# Designing a minibinder for methylated-DNA--protein-cysteine methyltransferase

The target was methylated-DNA--protein-cysteine methyltransferase from Proteiniborus.

Target sequence: MSNDKKIYYESMETDIGHLWIGFTSKGLARLEFSIRKDQFAVELKKSYDDIIEYSGTASDYKKQISLYFEKKLKSFNLPLDLVGTPFQLSVWQELIKIPYGEVRTYKDIAIAVGKAKGFRAVGMANNRNPVSIVVPCHRVIGSSKELVGYGGGIEAKVKLLKLEGLNIIEKERNGNKLYYVS

Starting minibinder: MAPFLRPKDYRSPLFKEFLKIKSEEYFKKKRDKFGADFDDDDDDDDDDEAIVTFDDYIKYKKKQKKKKK

This is the structural model for those sequences.
């Protein structure tokens, strides 16, 4: 039996765009959007030897994600295959604790991981989250309740938080749109 | 063997303790290499930490179950 690392991938259309799903025999390993198919394949090749387009029946990953976008699922129960540094995983662990429809600040997360001054490092770990939505990096906001920093774009973050029932206020300053949780 | 880790496993106190141990191993190794004057209160970036995997944690969990017996 080969010891090659395998990942299966599939996709689906969502309200925030085209979503790419990567899963291994251990569970969901990648959930990304705002990325082309060829770019997603390049990213997978950095970590996996065999990259296989999934063509079977709708996976449980795709089924639960679909229910989330339909507002019929508020808590995911999926196998996860998370890989990262101890610091990244400590941040992602704290993200997983944030309930549907709630938010935390980057400061809240920094305190929870024992690095009260580490806002920037938390932001970097949040941005490197390999499994968007299920590990809910979109639920982390700035101290003033401003929506800042999101790898898939601020508009996707707005859509996800609105989906979860949060009120988002749009303001304009110096020609730039700013978004806040009210 | 086909254990699975779900969101509840990743947020568990046991997983948090595992990560603390792995983080402490990194900082101990760094202090041994760079000496006692190494300042580890900078939290800008720990990019040179070794990654940990599903299998690393499963091994840790099995070890903790044996200690309970």
């Amino acid at each position: 039996m080969s010891n090659d690392k395998k990942i299966y991938y599939e996709s689906m259309e969502t309200d925030i765009g085209h979503l790419w799903i990567g899963f291994t025999s251990k569970g969901l390993a990648r959930l990304e959007f705002s990325i082309r198919k060829d770019q997603f394949a390049v990213e997978l090749k950095k970590s996996y030897d065999d990259i296989i387009e999934y063509s079977g029946t709708a996976s449980d990953y795709k089924k639960q994600i679909s229910l989330y976008f339909e507002k019929k699922l508020k808590s995911f129960n999926l196998p996860l295959d998370l890989v990262g540094t101890p610091f990244q995983l400590s941040v992602w662990q704290e993200l997983i604790k944030i309930p549907y429809g709630e938010v935390r600040t980057y400061k809240d997360i920094a305190i929870a991981v024992g690095k009260a001054k580490g806002f920037r490092a938390v932001g970097m770990a949040n941005n490197r989250n390999p499994v968007s939505i299920v590990v809910p990096c979109h639920r982390v906001i700035g101290s003033s309740k401003e929506l800042v920093g999101y790898g898939g774009g601020i508009e996707a973050k707005v859509k996800l938080l609105k989906l979860e029932g949060l009120n988002i206020i749009e303001k304009e300053r110096n020609g730039n749109k700013l978004y806040y949780v009210s | 063997m086909a254990p699975f880790l779900r969101p509840k496993d990743y947020r568990s106190p046991l997983f948090k303790e595992f990560l603390k141990i792995k983080s402490e191993e990194y900082f101990k190794k760094k202090r041994d290499k760079f000496g006692a004057d190494f300042d580890d209160d900078d939290d800008d970036d720990d990019d040179d930490e070794a990654i940990v995997t599903f299998d690393d944690y499963i091994k840790y969990k099995k070890k903790q179950k044996k200690k309970k017996k």

Every structure and binding effect described here was computed, and none was measured.

## Trial 1: F4S+Y10N+D44N

We began with three binder residues. Phe4 lay against the target's Lys26 and Pro79, and Asp44 paired with its Arg120. Tyr10 packed against target Leu80 and Leu82, hydrogen-bonded to their backbones, and reached Gln93 through its own backbone.

Relative to the starting design, F4S+Y10N+D44N was predicted to be highly detrimental to binding. No reliable complex emerged, perhaps because two aromatic rings and a charge disappeared together.

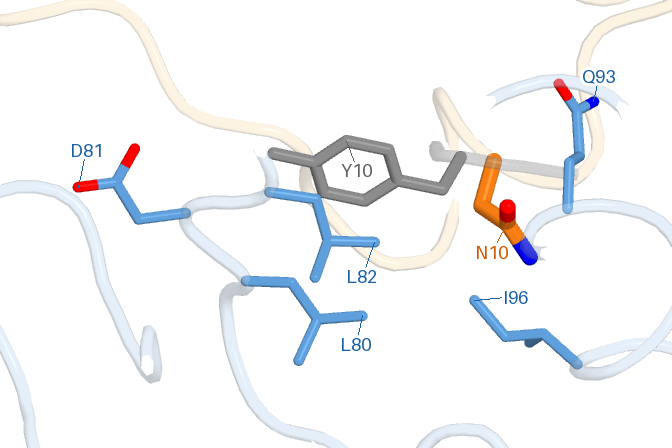
Y10N near Leu80, Leu82 and Gln93, with the old side chain gray, the new one orange and target residues blue. These views use one predicted model apiece and draw its polar contacts as dashes; the text follows the consensus of the predictions, so the two can differ.

## Trial 2: L5V+R6E+D47E

The binder's Leu5 shared a backbone hydrogen bond with target Leu80. Arg6 hydrogen-bonded to target Asn77 and touched Pro79, while Asp47 paired with target Arg128.

These mutations produced much looser predicted binding, with no dependable placement. Reversing the charge at position 6 was one possible cause.

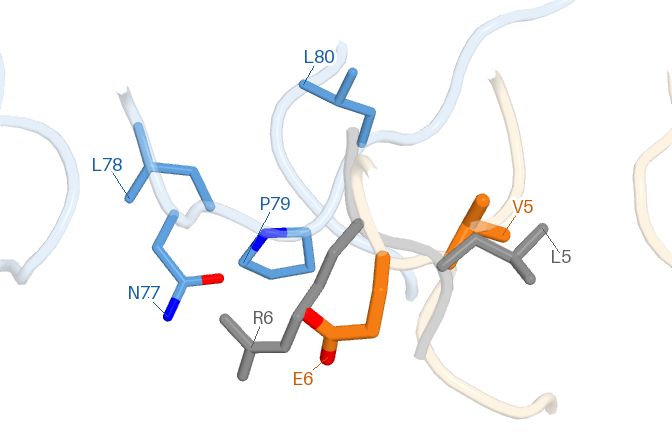
L5V and R6E beside target Asn77, Pro79 and Leu80.

## Trial 3: L5I+K16R+D44E

Next came the binder's Lys16, near the like-charged target Lys97, along with Leu5 and Asp44, the partners of target Leu80 and Arg120.

Introducing L5I+K16R+D44E sharply lowered predicted affinity. The swaps were chemically mild, yet left no trustworthy structure to explain the loss.

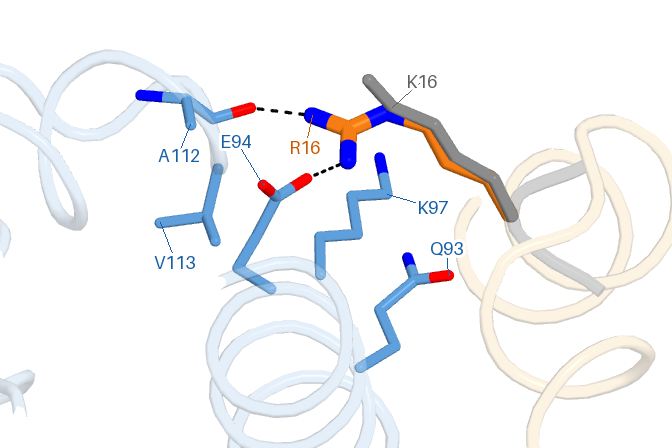
K16R near target Gln93, Glu94 and Lys97.

## Trial 4: Y10K+E49Q

Binder Tyr10 sat against target Leu80 and Leu82. Glu49 touched target Thr85 and Pro86 and hydrogen-bonded to the Phe87 backbone.

For this variant, computed affinity declined steeply, and the binder's position became uncertain. A flexible, charged lysine may have been a poor substitute for a ring against leucines.

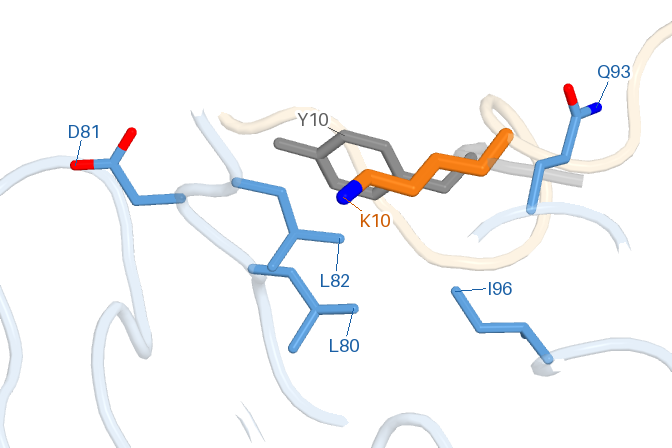
Y10K beside target Leu80, Leu82 and Gln93.

## Trial 5: R11A+E49Q+I51K

Here the same Glu49 mutation joined changes to binder Arg11, which lay against target Ile96 and Lys97, and Ile51, which covered target Val83 and Gly84.

The predicted grip tightened, and this became the best design so far. Ala11 still touched target Lys97 and gained a backbone hydrogen bond to Gln93. Gln49 and Lys51 kept their predecessors' packing, although the bond to target Phe87 and the salt bridges to Arg120 and Lys115 vanished. Removing a positive charge beside Lys97 may have helped. The result also cast suspicion on Y10K in the previous trial.

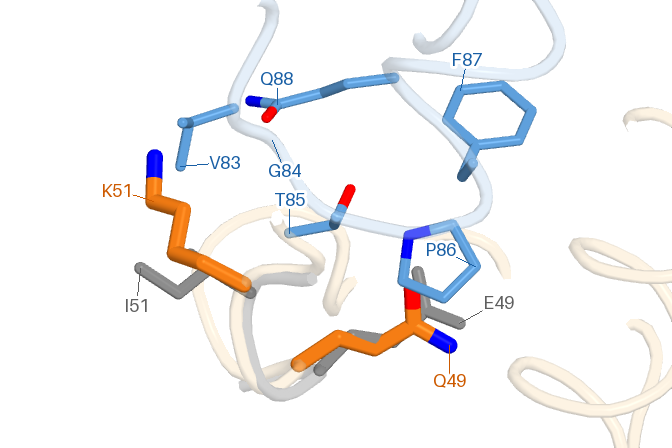
I51K and E49Q along target Val83, Gly84, Thr85 and Pro86.

## Trial 6: A50G+V52M+F54A

Binder Ala50 grazed target residues 84 to 86, and Phe54 leaned on target Lys26. Val52 shared a backbone hydrogen bond with target Gly84 and packed against Pro86 and Leu89.

Against the new best design, this trio was predicted to be very harmful, and no credible complex formed. Extra flexibility, a longer side chain or the missing ring could each have unsettled this segment.

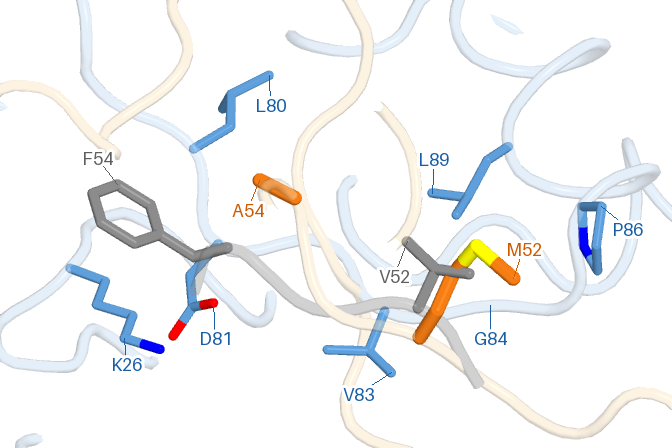
V52M and F54A near target Lys26, Gly84, Pro86 and Leu89.

## Trial 7: P7L+D43P+Y57F

The binder's Pro7 rested on target Leu80, Asp43 brushed target Ala121, and Tyr57 had no lasting contact.

The mutations produced roughly equivalent predicted binding and were not kept. Leu7 reached a hydrophobic cluster of target Phe76, Leu80, Ile96 and Val134, while Pro43 stayed marginal and Phe57 stayed clear. The added packing brought no evident net gain.

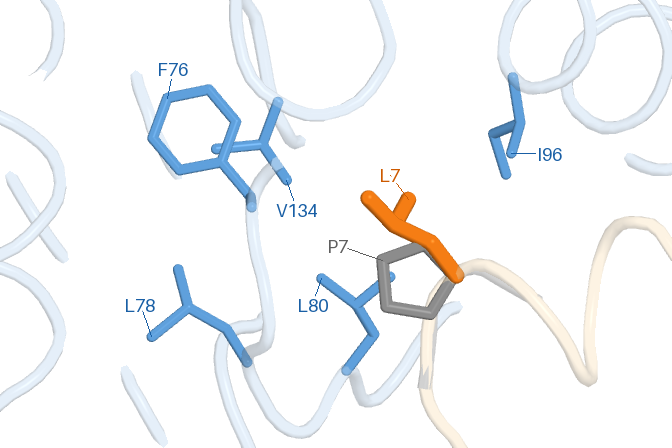
P7L among target Phe76, Leu80, Ile96 and Val134.

## Trial 8: L5M+P7R+D55E

Binder Leu5 and Pro7 both met target Leu80, and Asp55 formed a salt bridge with target Lys26.

Introducing these mutations greatly lowered predicted affinity. Met5 and Glu55 preserved the old bonds, and Arg7 hydrogen-bonded to target Ser75 and the Ile96 backbone, but binder Ala11 lost its bond to target Gln93. A charge beside the hydrophobic cluster may have been costly.

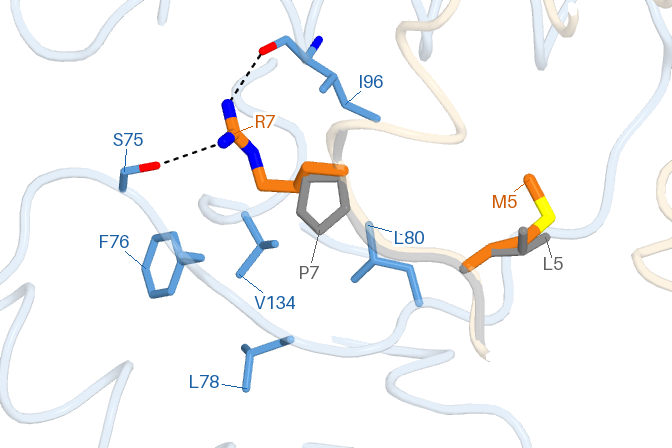
P7R and L5M near target Ser75, Leu80 and Ile96.

## Trial 9: P3K+D43P

Binder Pro3 had no consistent partner, and Asp43 only skimmed target Ala121.

Computed affinity held about steady, and the best design so far stayed. Lys3 found no partner either, while Pro43 settled against target Phe87 and Ala121. Both positions appeared tolerant.

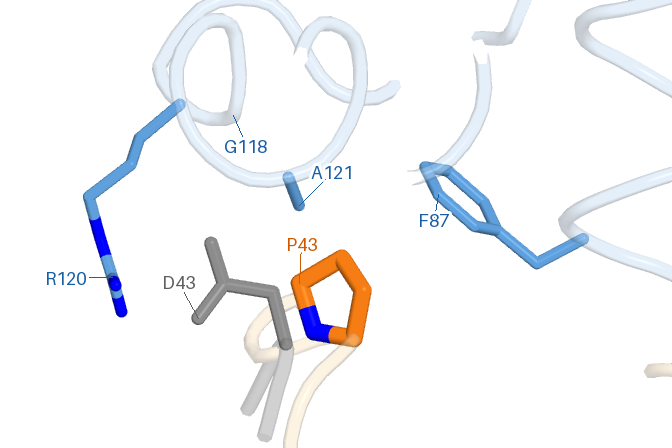
D43P beside target Phe87 and Ala121.

## Trial 10: L5V+F54Y+D55E

Now binder Leu5, bonded to the target's Leu80 backbone, changed together with Phe54 and Asp55, which both engaged target Lys26.

The modelled grip loosened greatly. All three contacts survived, so they did not explain the drop. This trial did share D55E and a Leu5 replacement with trial 8.

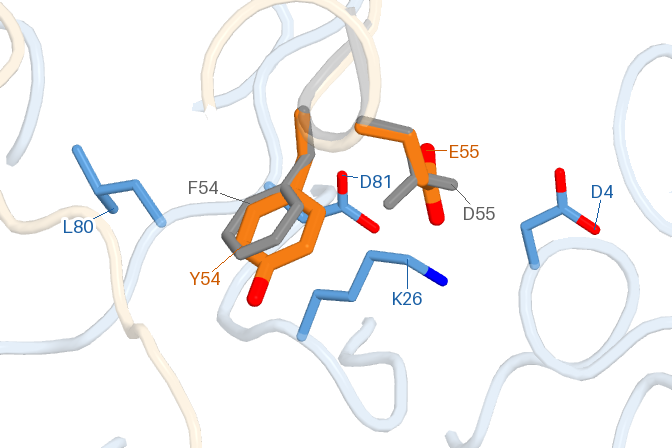
D55E and F54Y near target Lys26, Leu80 and Asp81.

## Trial 11: D46E+D55S

Binder Asp46 lightly touched target Thr85, and Asp55 held its salt bridge to target Lys26.

D46E+D55S was predicted to be about neutral and was set aside. Glu46 reached target Phe87, while Ser55 gave up the salt bridge. Either that bridge mattered little or the two changes offset each other.

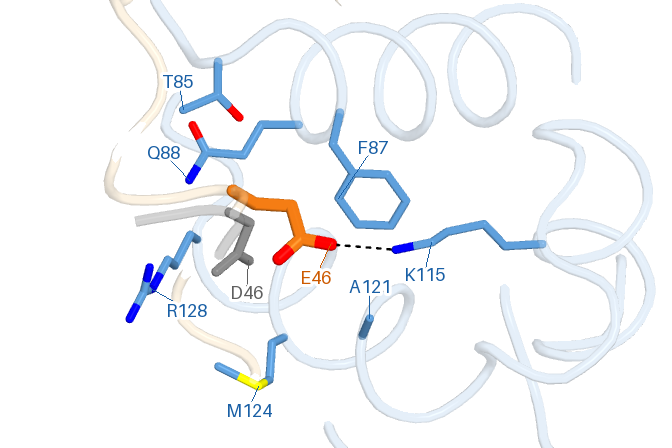
D46E near target Thr85, Phe87 and Arg128.

## Trial 12: R6Q+A11R+D46N

Binder Arg6 hydrogen-bonded to target Asn77, Ala11 met target Gln93 and Lys97, and Asp46 grazed target Thr85.

The combination produced far looser predicted binding. Gln6 bonded to the target's Leu78 backbone instead, and Asn46 remained peripheral. Arg11 returned to target Ile96 and Lys97 without the Gln93 bond, consistent with alanine suiting that spot better, though not proving it.

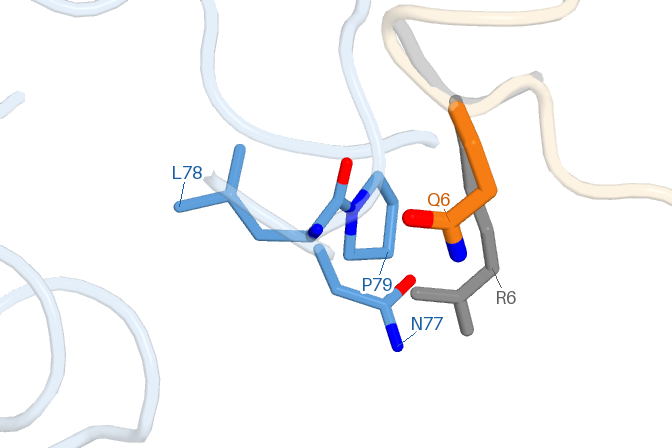
R6Q beside target Asn77, Leu78 and Pro79.

## Trial 13: L19R+D47S

The binder's Leu19 packed against target Leu89 and Ser90, and Asp47 paired with target Arg128.

Introducing L19R+D47S cut predicted affinity substantially. Arg19 kept those neighbors and added target Pro86, but Ser47 lost contact, and a salt bridge from binder Lys16 to target Glu94 disappeared. The lost charge pairs, or a charge against a hydrophobic surface, could have been responsible.

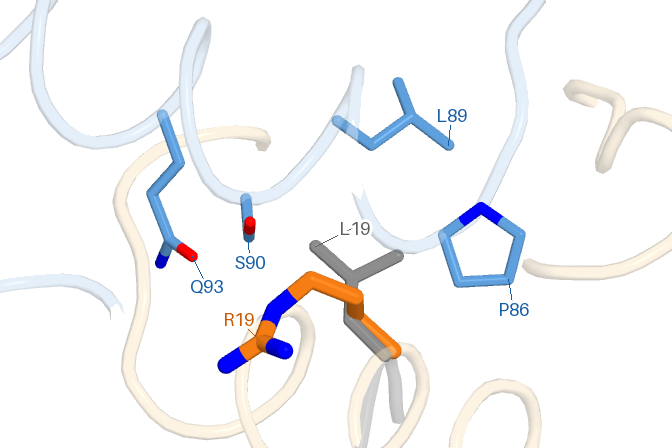
L19R against target Pro86, Leu89 and Ser90.

## Trial 14: Y10N+D43E

We returned to binder Tyr10, on target Leu80 and Leu82, and Asp43, at the fringe near target Ala121.

Computed affinity fell heavily, with no convincing complex. Since position 43 had tolerated proline, Y10N was the likelier cause, asparagine being short and polar where tyrosine offered a broad ring.

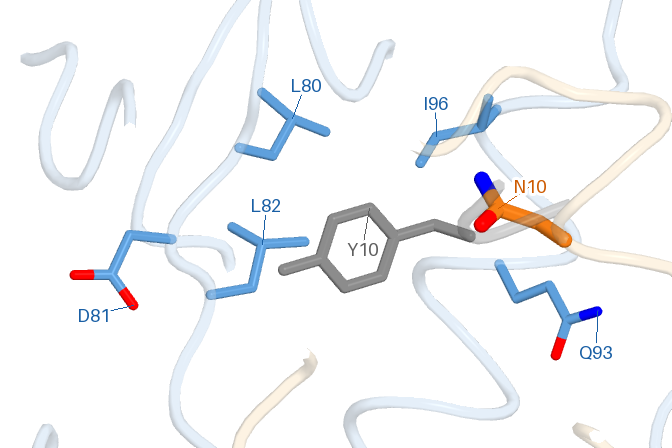
Y10N near target Leu80, Leu82 and Gln93.

## Trial 15: A11Q+V52F

Binder Ala11 sat by target Gln93 and Lys97, and Val52 by target Gly84, Pro86 and Leu89.

The predicted grip weakened severely, and the binder's placement was unreliable. Both side chains grew, so crowding was plausible, particularly from the rigid ring at position 52.

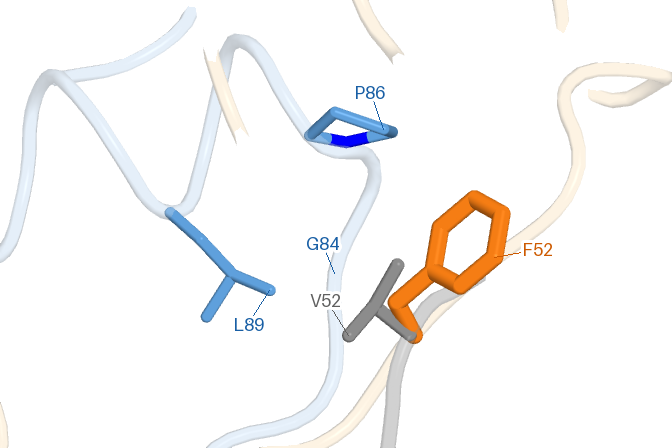
V52F beside target Gly84, Pro86 and Leu89.

## Trial 16: F4V+D46L

Binder Phe4 touched target Lys26 and Pro79, while Asp46 made only glancing contact with target Thr85.

F4V+D46L was predicted to be beneficial and became the best design so far. Val4 kept Pro79, and Leu46 packed against target Phe87. Binder Gln49 also hydrogen-bonded to the Phe87 backbone, and binder Asp40 to target Lys115. Leucine plausibly suited the aromatic ring better than glutamate had, although F4V may have contributed too.

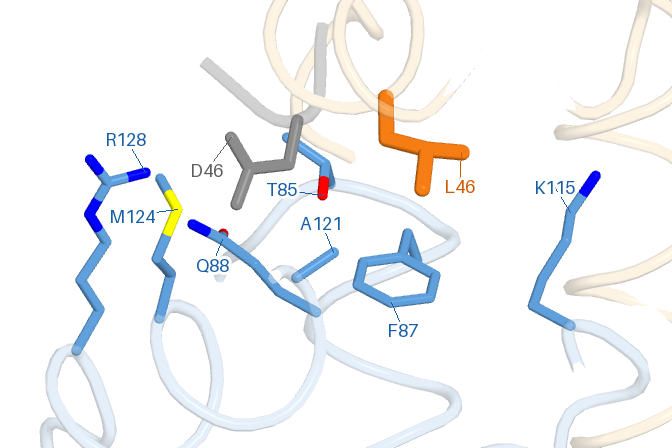
D46L near target Thr85, Phe87 and Met124.

## Trial 17: R6T+V52L+K59A

Binder Arg6 bonded to target Asn77, Val52 met target Gly84, Pro86 and Leu89, and Lys59 had no stable partner.

These mutations produced predicted binding similar to the updated best, and were not adopted. Leu52 preserved valine's contacts and Ala59 stayed free. Thr6 lost the hydrogen bonds, suggesting they were not essential.

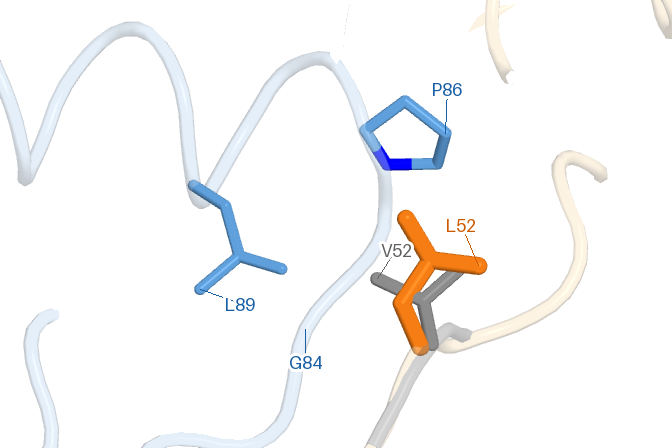
V52L against target Gly84, Pro86 and Leu89.

## Trial 18: Y10Q+A11L

Binder Tyr10 engaged target Leu80, Leu82 and Gln93, and its neighbor Ala11 met Gln93 and Lys97.

Introducing Y10Q+A11L drastically lowered predicted affinity and left no reliable complex. Losing the ring probably hurt, and the larger leucine may have added to the damage.

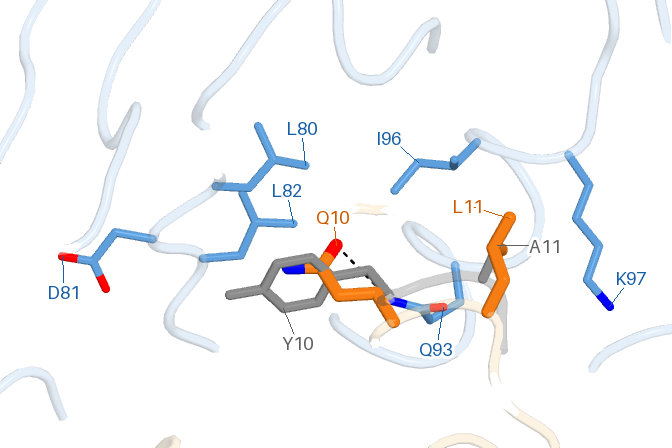
Y10Q and A11L near target Leu80, Leu82, Gln93 and Lys97.

## What this target wants from a binder

The best design overall came from trial 16. It carried F4V+R11A+D46L+E49Q+I51K and was predicted to bind far better than the start, with a confidently modelled interface.

Final minibinder: MAPVLRPKDYASPLFKEFLKIKSEEYFKKKRDKFGADFDDDDDDDLDDQAKVTFDDYIKYKKKQKKKKK

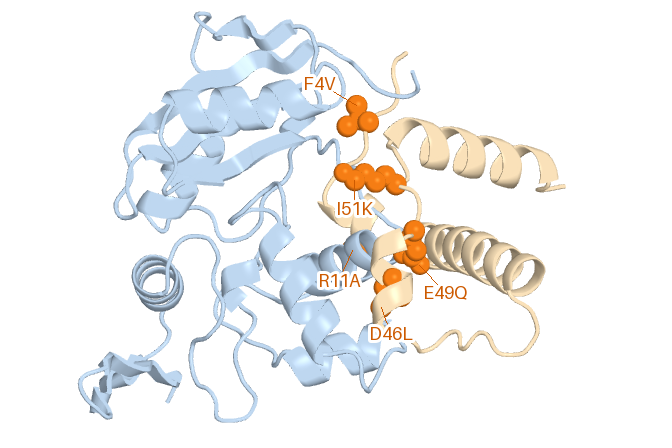
The final complex, with the target pale blue, the binder pale orange and side chains that differ from the start as orange spheres.

Because mutations always came in groups, the lessons for single positions remained inferences. The predictions favored keeping binder Tyr10, with its ring against target Leu80 and Leu82 and its hydroxyl able to bond to their backbones. They also favored Leu5 along target Leu80 and a small alanine at position 11 beside target Gln93 and Lys97. Every variant that replaced Tyr10, Leu5 or Ala11 fared far worse.

Around target Pro86, Phe87 and Leu89, the predictions favored hydrophobic binder side chains: Phe15, Leu19, Leu46, and valine or leucine at position 52, where the backbone bonded to target Gly84. Binder Gln49 and Lys51 lined the same stretch, and Asp47 supplied a negative charge for target Arg128.

Binder positions 3, 43, 57 and 59 looked forgiving. The changes to avoid, by these predictions, were polar replacements for Tyr10, arginine at positions 7 or 19, methionine or phenylalanine at 52, and glutamate at 55. Extra contacts alone were no guarantee of tighter predicted binding.